# Reading an antibody interface on an arginine-rich target

## The starting design

The target is an ASCH domain-containing protein from Desulfovibrio; the sequence used may be one domain of it. The binder is an antibody Fv, a paired heavy-chain and light-chain variable domain. Structures and binding effects alike are computational predictions here, not measurements.

Target sequence: MHEKPLFIPLRTRHFADFEAGTKTVEYRQHKRQWNLRNVRVGRRATLSLGYNGGKRLYGVVTSADVRHSSTLPEYDRAAVLECYGGDVELICIGIRLEGNGNGR

Starting binder: VH: QVQLQESGAELVRPGASVKLSCKASGYTSTIYYVNWVKQRPGQGLEWIGNIFTYDGDTNYNQKFKDKATLTVDKSSNTAYIQLSSPTSEDSAVYYCTREDDSDEYWGQGTTLTVSA VL: DIQLTQSPALMSASPGEKVTMTCSASSSVYAVYWYQQKPRSSPKPWIYLTSKLDSGVPARFSGSGSGTSYSLTISSMEAEDAATYYCQQQDSTPWTFGGGTKLELK

Residues are numbered sequentially along each chain shown, not by an antibody numbering scheme.

The modelled site is rich in positive charge, and the starting design meets it with acids. Heavy-chain Asp57 forms a salt bridge with target Lys4, Asp101 with target Arg28, and Glu104 with target Arg32. Light-chain Asp54 also pairs with Arg32, and light-chain Asp91 with target Arg37. One pair runs the other way: light-chain Lys52 with target Glu89. Around these, heavy-chain Tyr32 and Phe52 pack on target Phe7, while light-chain Tyr30 and Tyr48 lie against the target loop from Lys31 to Arg37.

Each variant below is built on the parent, meaning the best design so far, and compared with it. The starting design is the first parent.

## Heavy-chain CDR-H1 and CDR-H3

Assess whether the variant with serine in place of heavy-chain Ile31, serine in place of heavy-chain Tyr32 and aspartate in place of heavy-chain Glu104 is likely to gain or lose affinity for the target.

Result: Likely to lose affinity, by a large predicted margin; the parent stays. In the parent, Tyr32 packs on target Phe7 and hydrogen-bonds to its backbone, Glu104 pairs with target Arg32, and Ile31 only grazes target Tyr51. The model cannot place the new residues confidently. Lost aromatic surface and a shorter acid may both contribute, but three substitutions arrive together and none can be singled out.

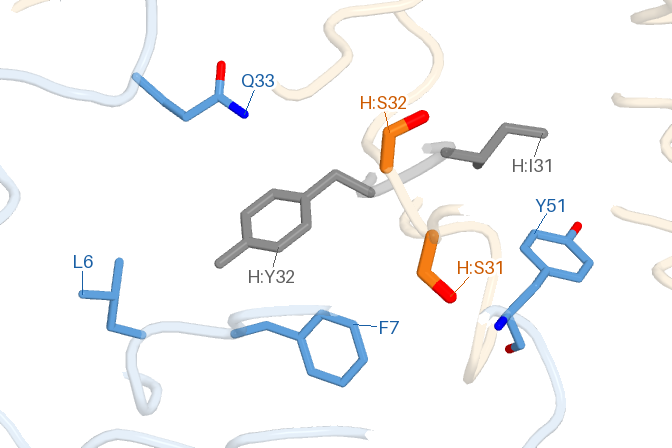
Serine in place of heavy-chain Ile31 and Tyr32, near target Leu6, Phe7, Gln33 and Tyr51; old side chains are gray, new ones orange and target residues blue. In every panel, a dashed line is a polar contact in that particular model; the discussion ignores those that don't recur across predictions.

Is asparagine in place of heavy-chain Asp101 likely to strengthen binding?

Result: No, it probably weakens it, and the predicted drop is large. The parent is unchanged. Asp101 forms a salt bridge with target Arg28, hydrogen-bonds to target Trp34 and packs on it. Asparagine is almost the same size but carries no charge, so the likely cause is the loss of the ionic partner for Arg28. The variant's own pose is uncertain.

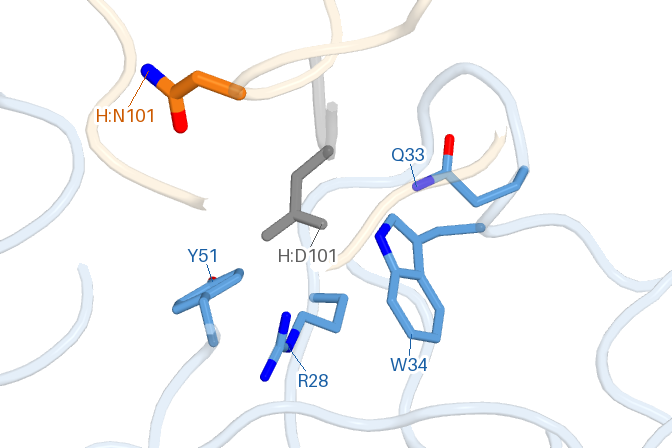
Asparagine in place of heavy-chain Asp101, laid onto the earlier design's pose, with target Arg28, Gln33, Trp34 and Tyr51.

Claim: the variant with serine in place of heavy-chain Tyr32 is a better binder than the parent. Agree or disagree?

Result: Disagree; predicted binding is about equal, and the parent is kept. Serine loses the tyrosine's packing on target Phe7 and the hydrogen bond to its backbone, and heavy-chain Thr30 stops packing on target Tyr51. Meanwhile heavy-chain Glu99 gains a salt bridge with target Arg32, which may compensate. This substitution alone therefore does not account for the large loss in the earlier triple variant.

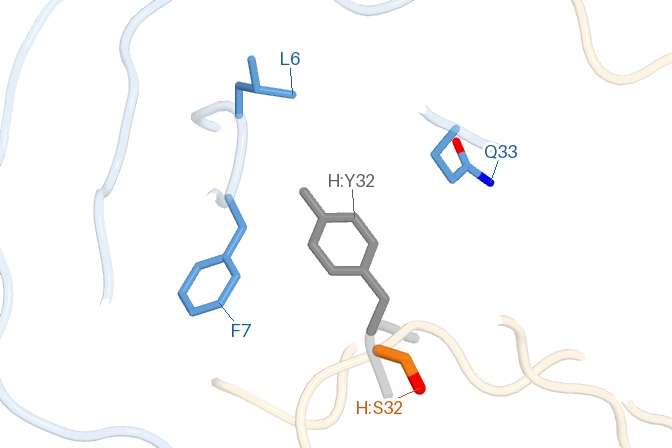
Serine in place of heavy-chain Tyr32, with target Leu6, Phe7 and Gln33.

## Light-chain CDR-L3 and heavy-chain CDR-H2

What does phenylalanine in place of light-chain Asp91 do to the binder's affinity for the target?

Result: Lowers it, by a large predicted margin, so the parent stays. Asp91 packs on target Arg37, pairs with its charge and hydrogen-bonds to it through the binder's backbone. Phenylalanine is bulkier and uncharged, so it cannot replace the salt bridge, a probable reason for the loss. Its modelled position is not reliable.

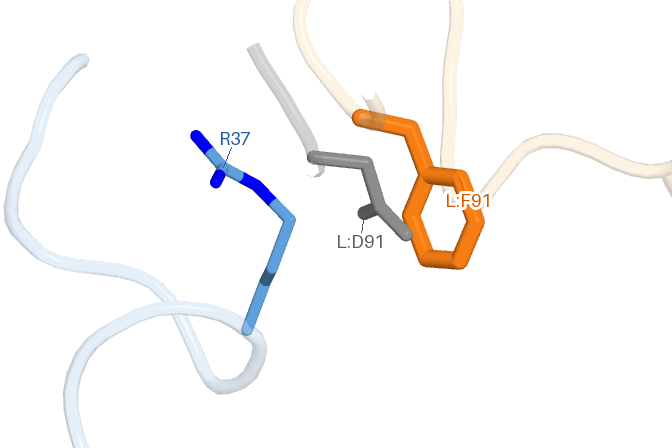
Phenylalanine in place of light-chain Asp91, with target Arg37.

Does aspartate in place of light-chain Gln90 leave binding unchanged?

Result: No, predicted binding goes up, and this variant becomes the new parent. Gln90 has no steady contact with the target. Asp90 packs on target Arg32 and forms salt bridges with both Arg32 and Arg37. Light-chain Tyr33, Tyr35 and Gln88 also gain contacts with Arg32, while Tyr30, Tyr48 and Leu49 each give up a packing contact. The likely advantage is a negative charge placed between two positive ones.

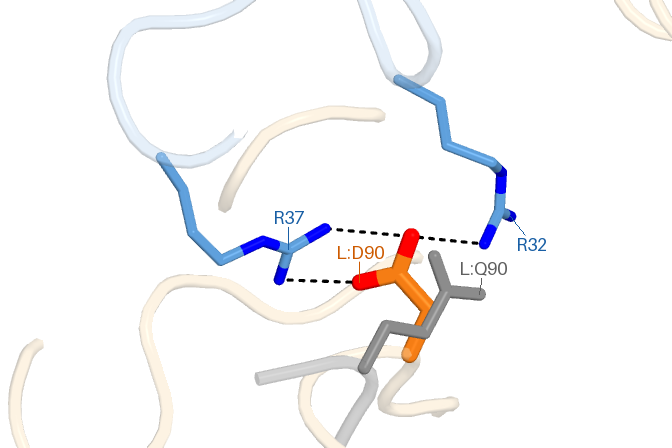
Aspartate in place of light-chain Gln90, with target Arg32 and Arg37.

Assess whether the variant with histidine in place of heavy-chain Tyr54 is likely to gain or lose affinity for the target.

Result: Likely neither; predicted affinity roughly holds, and the parent is kept. Tyr54 packs on target Phe7 and Arg56 and hydrogen-bonds to Arg56. Histidine, also aromatic and polar, keeps every one of those contacts, which fits the level outcome.

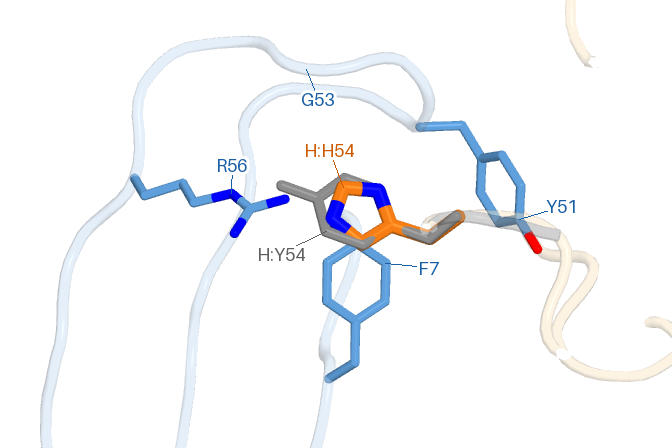
Histidine in place of heavy-chain Tyr54, with target Phe7, Tyr51, Gly53 and Arg56.

Is glutamate in place of light-chain Asp90 likely to strengthen binding?

Result: No, it probably weakens it, with a large predicted loss; Asp90 remains in the parent. Glutamate keeps the salt bridge with target Arg32 but loses the packing there and the salt bridge with target Arg37. Light-chain Trp95 also stops packing on Arg32, although Asp91 gains a backbone hydrogen bond to Arg37. The charge is the same, so the longer side chain is the likely problem.

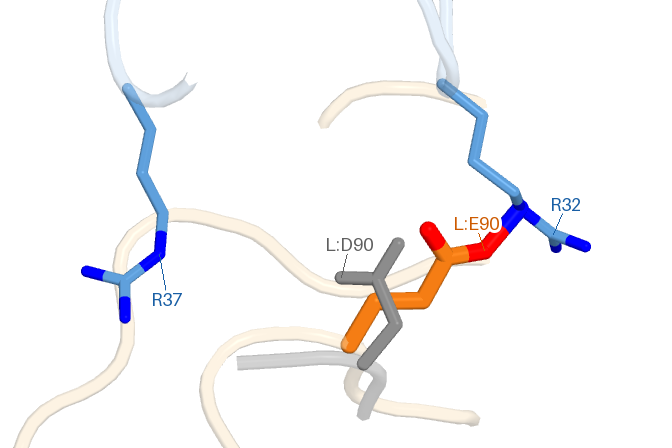
Glutamate in place of light-chain Asp90, with target Arg32 and Arg37.

Claim: the variant with valine in place of light-chain Asp90 is a better binder than the parent. Agree or disagree?

Result: Disagree; it is predicted to bind much worse, and the parent stands. Valine still packs on target Arg32, but both salt bridges, to Arg32 and Arg37, are gone. An uncharged side chain cannot balance two arginines, which probably explains the drop.

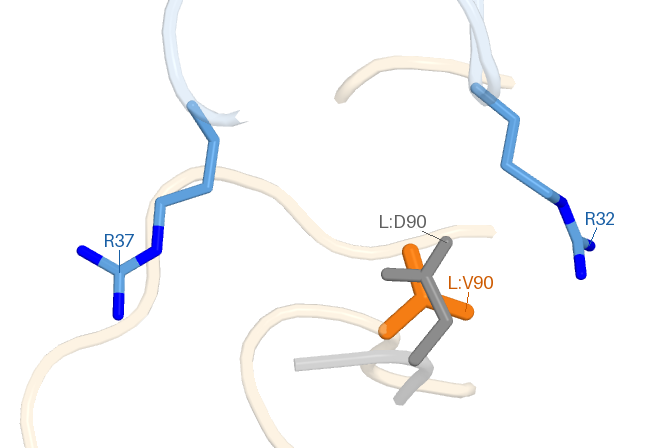
Valine in place of light-chain Asp90, with target Arg32 and Arg37.

## Across both chains

What does valine in place of heavy-chain Ile31 do to the binder's affinity for the target?

Result: Nothing meaningful; predicted affinity holds steady, and the parent is kept. Ile31 makes only marginal contact with target Tyr51, and valine, a slightly smaller greasy residue, does the same. Light-chain Leu49 gains packing on target Asn35, with no clear benefit.

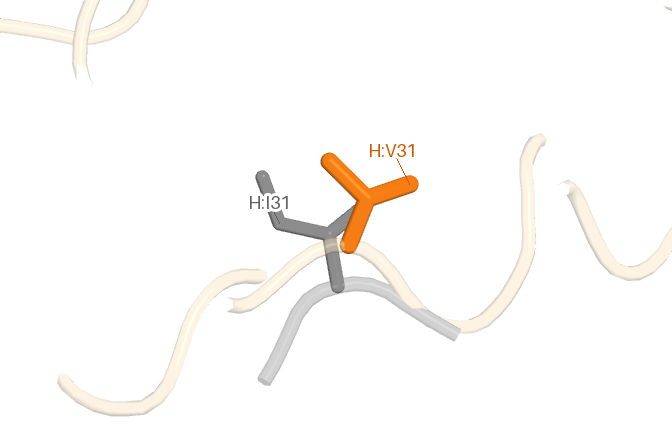
Valine in place of heavy-chain Ile31, with no target residue close enough to be drawn.

Does the variant with leucine in place of heavy-chain Phe52, phenylalanine in place of light-chain Tyr30 and histidine in place of light-chain Asp91 leave binding unchanged?

Result: No, predicted binding goes down, and the parent stays. Leu52 loses the packing that Phe52 has on target Phe7. Phe30 keeps Tyr30's packing on target Asn35 and Arg37 and adds Leu36. His91 loses the salt bridge with Arg37 and hardly contacts it. Losing that acid is a plausible contributor, but the three effects are not separated.

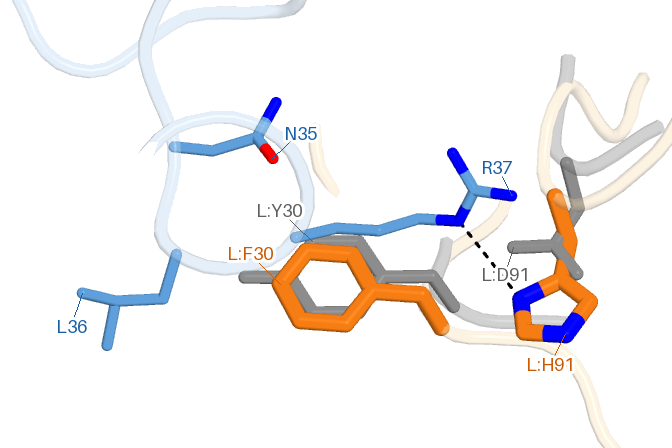
Phenylalanine in place of light-chain Tyr30 and histidine in place of light-chain Asp91, with target Asn35, Leu36 and Arg37.

Assess whether the variant with serine in place of heavy-chain Asp101, serine in place of light-chain Tyr30 and asparagine in place of light-chain Asp90 is likely to gain or lose affinity for the target.

Result: Likely to lose affinity, by a large predicted margin; the parent is unchanged. Two acids disappear: Asp101, which pairs with target Arg28, and Asp90, which pairs with Arg32 and Arg37. Tyr30's packing on Asn35 and Arg37 is also at stake. None of the new residues is placed confidently. Lost negative charge is a likely factor, though the shares remain unknown.

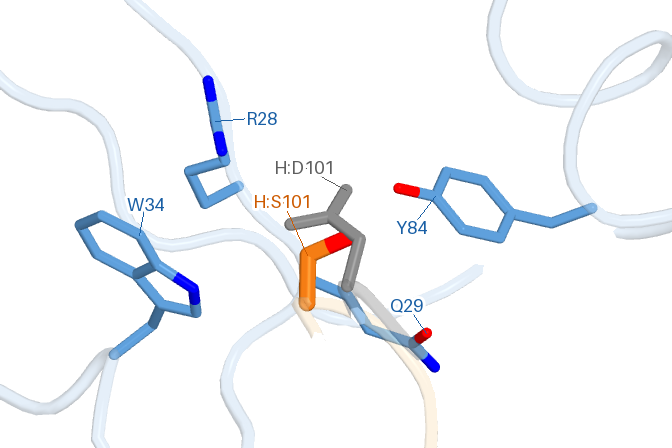
Serine in place of heavy-chain Asp101, with target Arg28, Gln29, Trp34 and Tyr84.

Is the variant with asparagine in place of heavy-chain Tyr27, asparagine in place of heavy-chain Ser29 and phenylalanine in place of light-chain Tyr48 likely to strengthen binding?

Result: No, it is probably neutral, so the parent is kept. Position 27 has no steady target contact before or after. Asn29 packs on target Tyr51 as Ser29 does, and Phe48 packs on target Lys31 as Tyr48 does. The preserved contacts fit the level prediction.

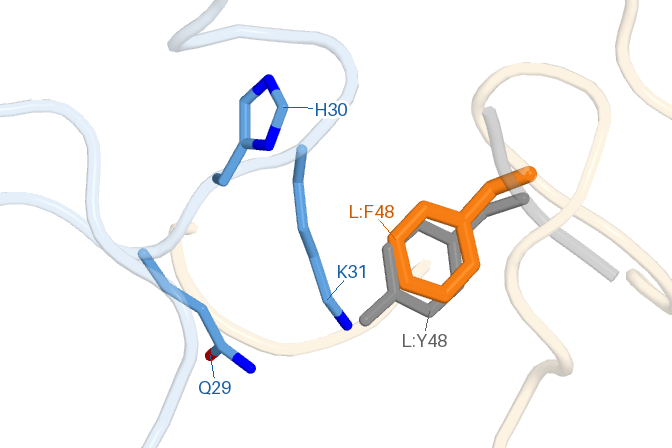
Phenylalanine in place of light-chain Tyr48, with target Gln29, His30 and Lys31.

Claim: the variant with asparagine in place of heavy-chain Asp101, glycine in place of heavy-chain Ser102 and arginine in place of light-chain Tyr48 is a better binder than the parent. Agree or disagree?

Result: Disagree; it is predicted to bind far worse, and the parent stands. Asp101 holds target Arg28 and Trp34, Ser102 makes a backbone hydrogen bond to target Lys31, and Tyr48 packs on Lys31. The new residues have no dependable pose. Asparagine at 101 alone already brings a large predicted loss in the starting design, so it may dominate here; the other two remain unresolved.

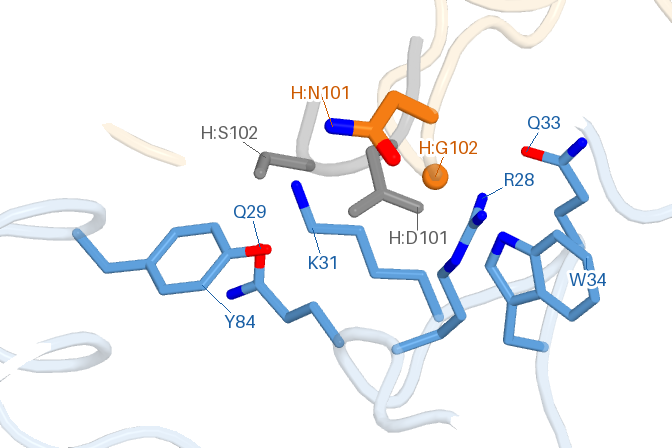
Asparagine in place of heavy-chain Asp101 and glycine in place of heavy-chain Ser102, with target Arg28, Gln29, Lys31, Gln33, Trp34 and Tyr84.

## CDR-H2 and the light-chain tyrosines

What does the variant with glycine in place of heavy-chain Thr30, tyrosine in place of heavy-chain Phe52 and histidine in place of heavy-chain Tyr54 do to the binder's affinity for the target?

Result: Raises it, by prediction, and all three substitutions enter the new parent alongside light-chain Asp90. Gly30 gives up packing on target Pro9 but makes a backbone hydrogen bond to target Tyr51. Tyr52 loses Phe7 and only skims Lys4; His54 keeps Phe7 but loses Arg56. These contacts do not explain the gain. Histidine at 54 is neutral alone in the previous parent, so the benefit may lie in the other two or in the combination.

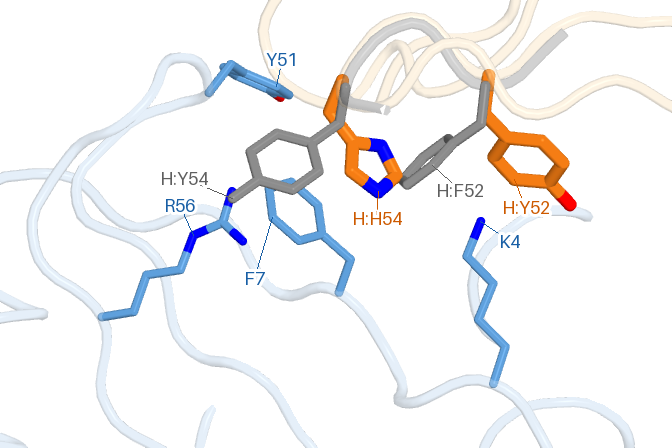
Histidine in place of heavy-chain Tyr54 and tyrosine in place of heavy-chain Phe52, with target Lys4, Phe7, Tyr51 and Arg56.

Does arginine in place of light-chain Tyr48 leave binding unchanged?

Result: No, predicted binding goes down, and the parent keeps Tyr48. Both residues pack on target Lys31, so the contact itself survives. The likely difficulty is charge: arginine sets a second positive group beside a lysine.

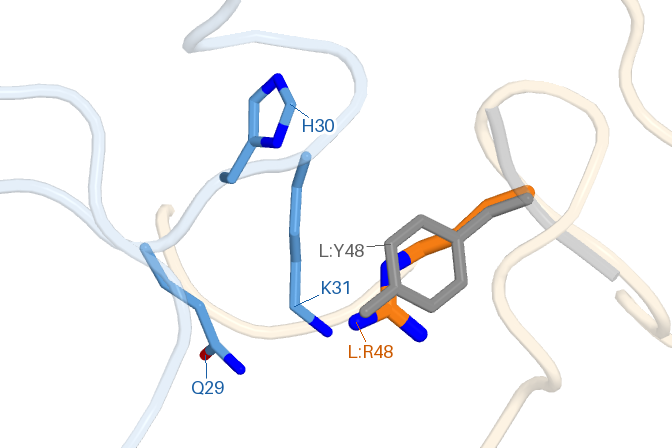
Arginine in place of light-chain Tyr48, with target Gln29, His30 and Lys31.

Assess whether the variant with proline in place of heavy-chain Asp55, tryptophan in place of light-chain Tyr30 and leucine in place of light-chain Asp91 is likely to gain or lose affinity for the target.

Result: Likely to lose affinity, and the parent stays. Pro55 loses the salt bridge with target Lys4, and Leu91 the one with target Arg37. Trp30 still packs on Leu36 and Arg37 but loses Asn35 and the hydrogen bond to Leu36's backbone. Removing two acids from a positive surface probably hurts, though the variant does not divide the blame.

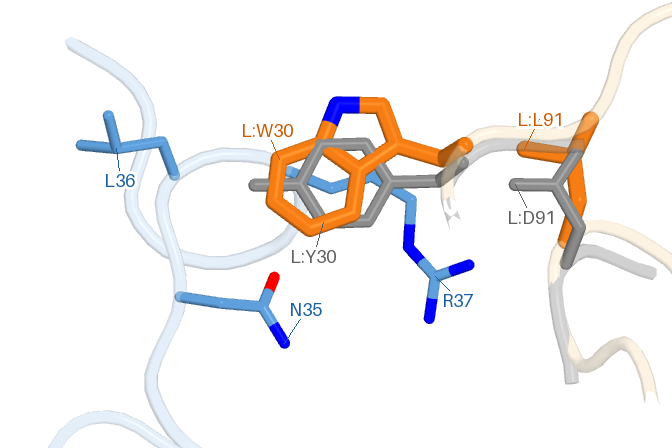
Tryptophan in place of light-chain Tyr30 and leucine in place of light-chain Asp91, with target Asn35, Leu36 and Arg37.

## The final complex

The best design carries four substitutions: light-chain Asp90 and heavy-chain Gly30, Tyr52 and His54. It is predicted to bind far better than the starting design, with moderate confidence in the modelled interface.

Final binder: VH: QVQLQESGAELVRPGASVKLSCKASGYTSGIYYVNWVKQRPGQGLEWIGNIYTHDGDTNYNQKFKDKATLTVDKSSNTAYIQLSSPTSEDSAVYYCTREDDSDEYWGQGTTLTVSA VL: DIQLTQSPALMSASPGEKVTMTCSASSSVYAVYWYQQKPRSSPKPWIYLTSKLDSGVPARFSGSGSGTSYSLTISSMEAEDAATYYCQQDDSTPWTFGGGTKLELK

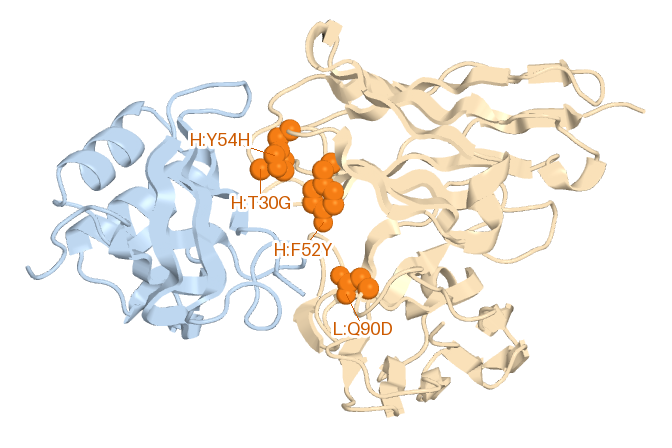
The whole final complex, with the target pale blue, the binder pale orange and the side chains that differ from the start as orange spheres.

## What this target wants from a binder

The predictions favor acids facing the target's arginines and lysines. Heavy-chain Asp101, opposite Arg28 and Trp34, is the clearest case: asparagine alone costs a great deal, and both groups that replace this acid also fall far. Light-chain position 90 favors aspartate specifically, since glutamate and valine each lose heavily. Light-chain Asp91, opposite Arg37, is also best kept: phenylalanine alone is far worse, while histidine and leucine appear only in losing groups. Heavy-chain Asp55, opposite Lys4, looks worth keeping, on weaker evidence from one group.

Light-chain position 48, beside Lys31, favors an aromatic residue; phenylalanine is tolerated within a neutral group, while arginine alone is worse. Heavy-chain 54 accepts tyrosine or histidine, and heavy-chain 31 accepts isoleucine or valine. Heavy-chain Tyr32 can become serine in the starting design without a clear cost, but that is untested in the final one. The benefit of Gly30 and Tyr52 is known only as part of a group.

What the predictions advise against is removing negative charge near Arg28, Arg32 or Arg37, lengthening the acid at light-chain 90, or adding positive charge beside Lys31.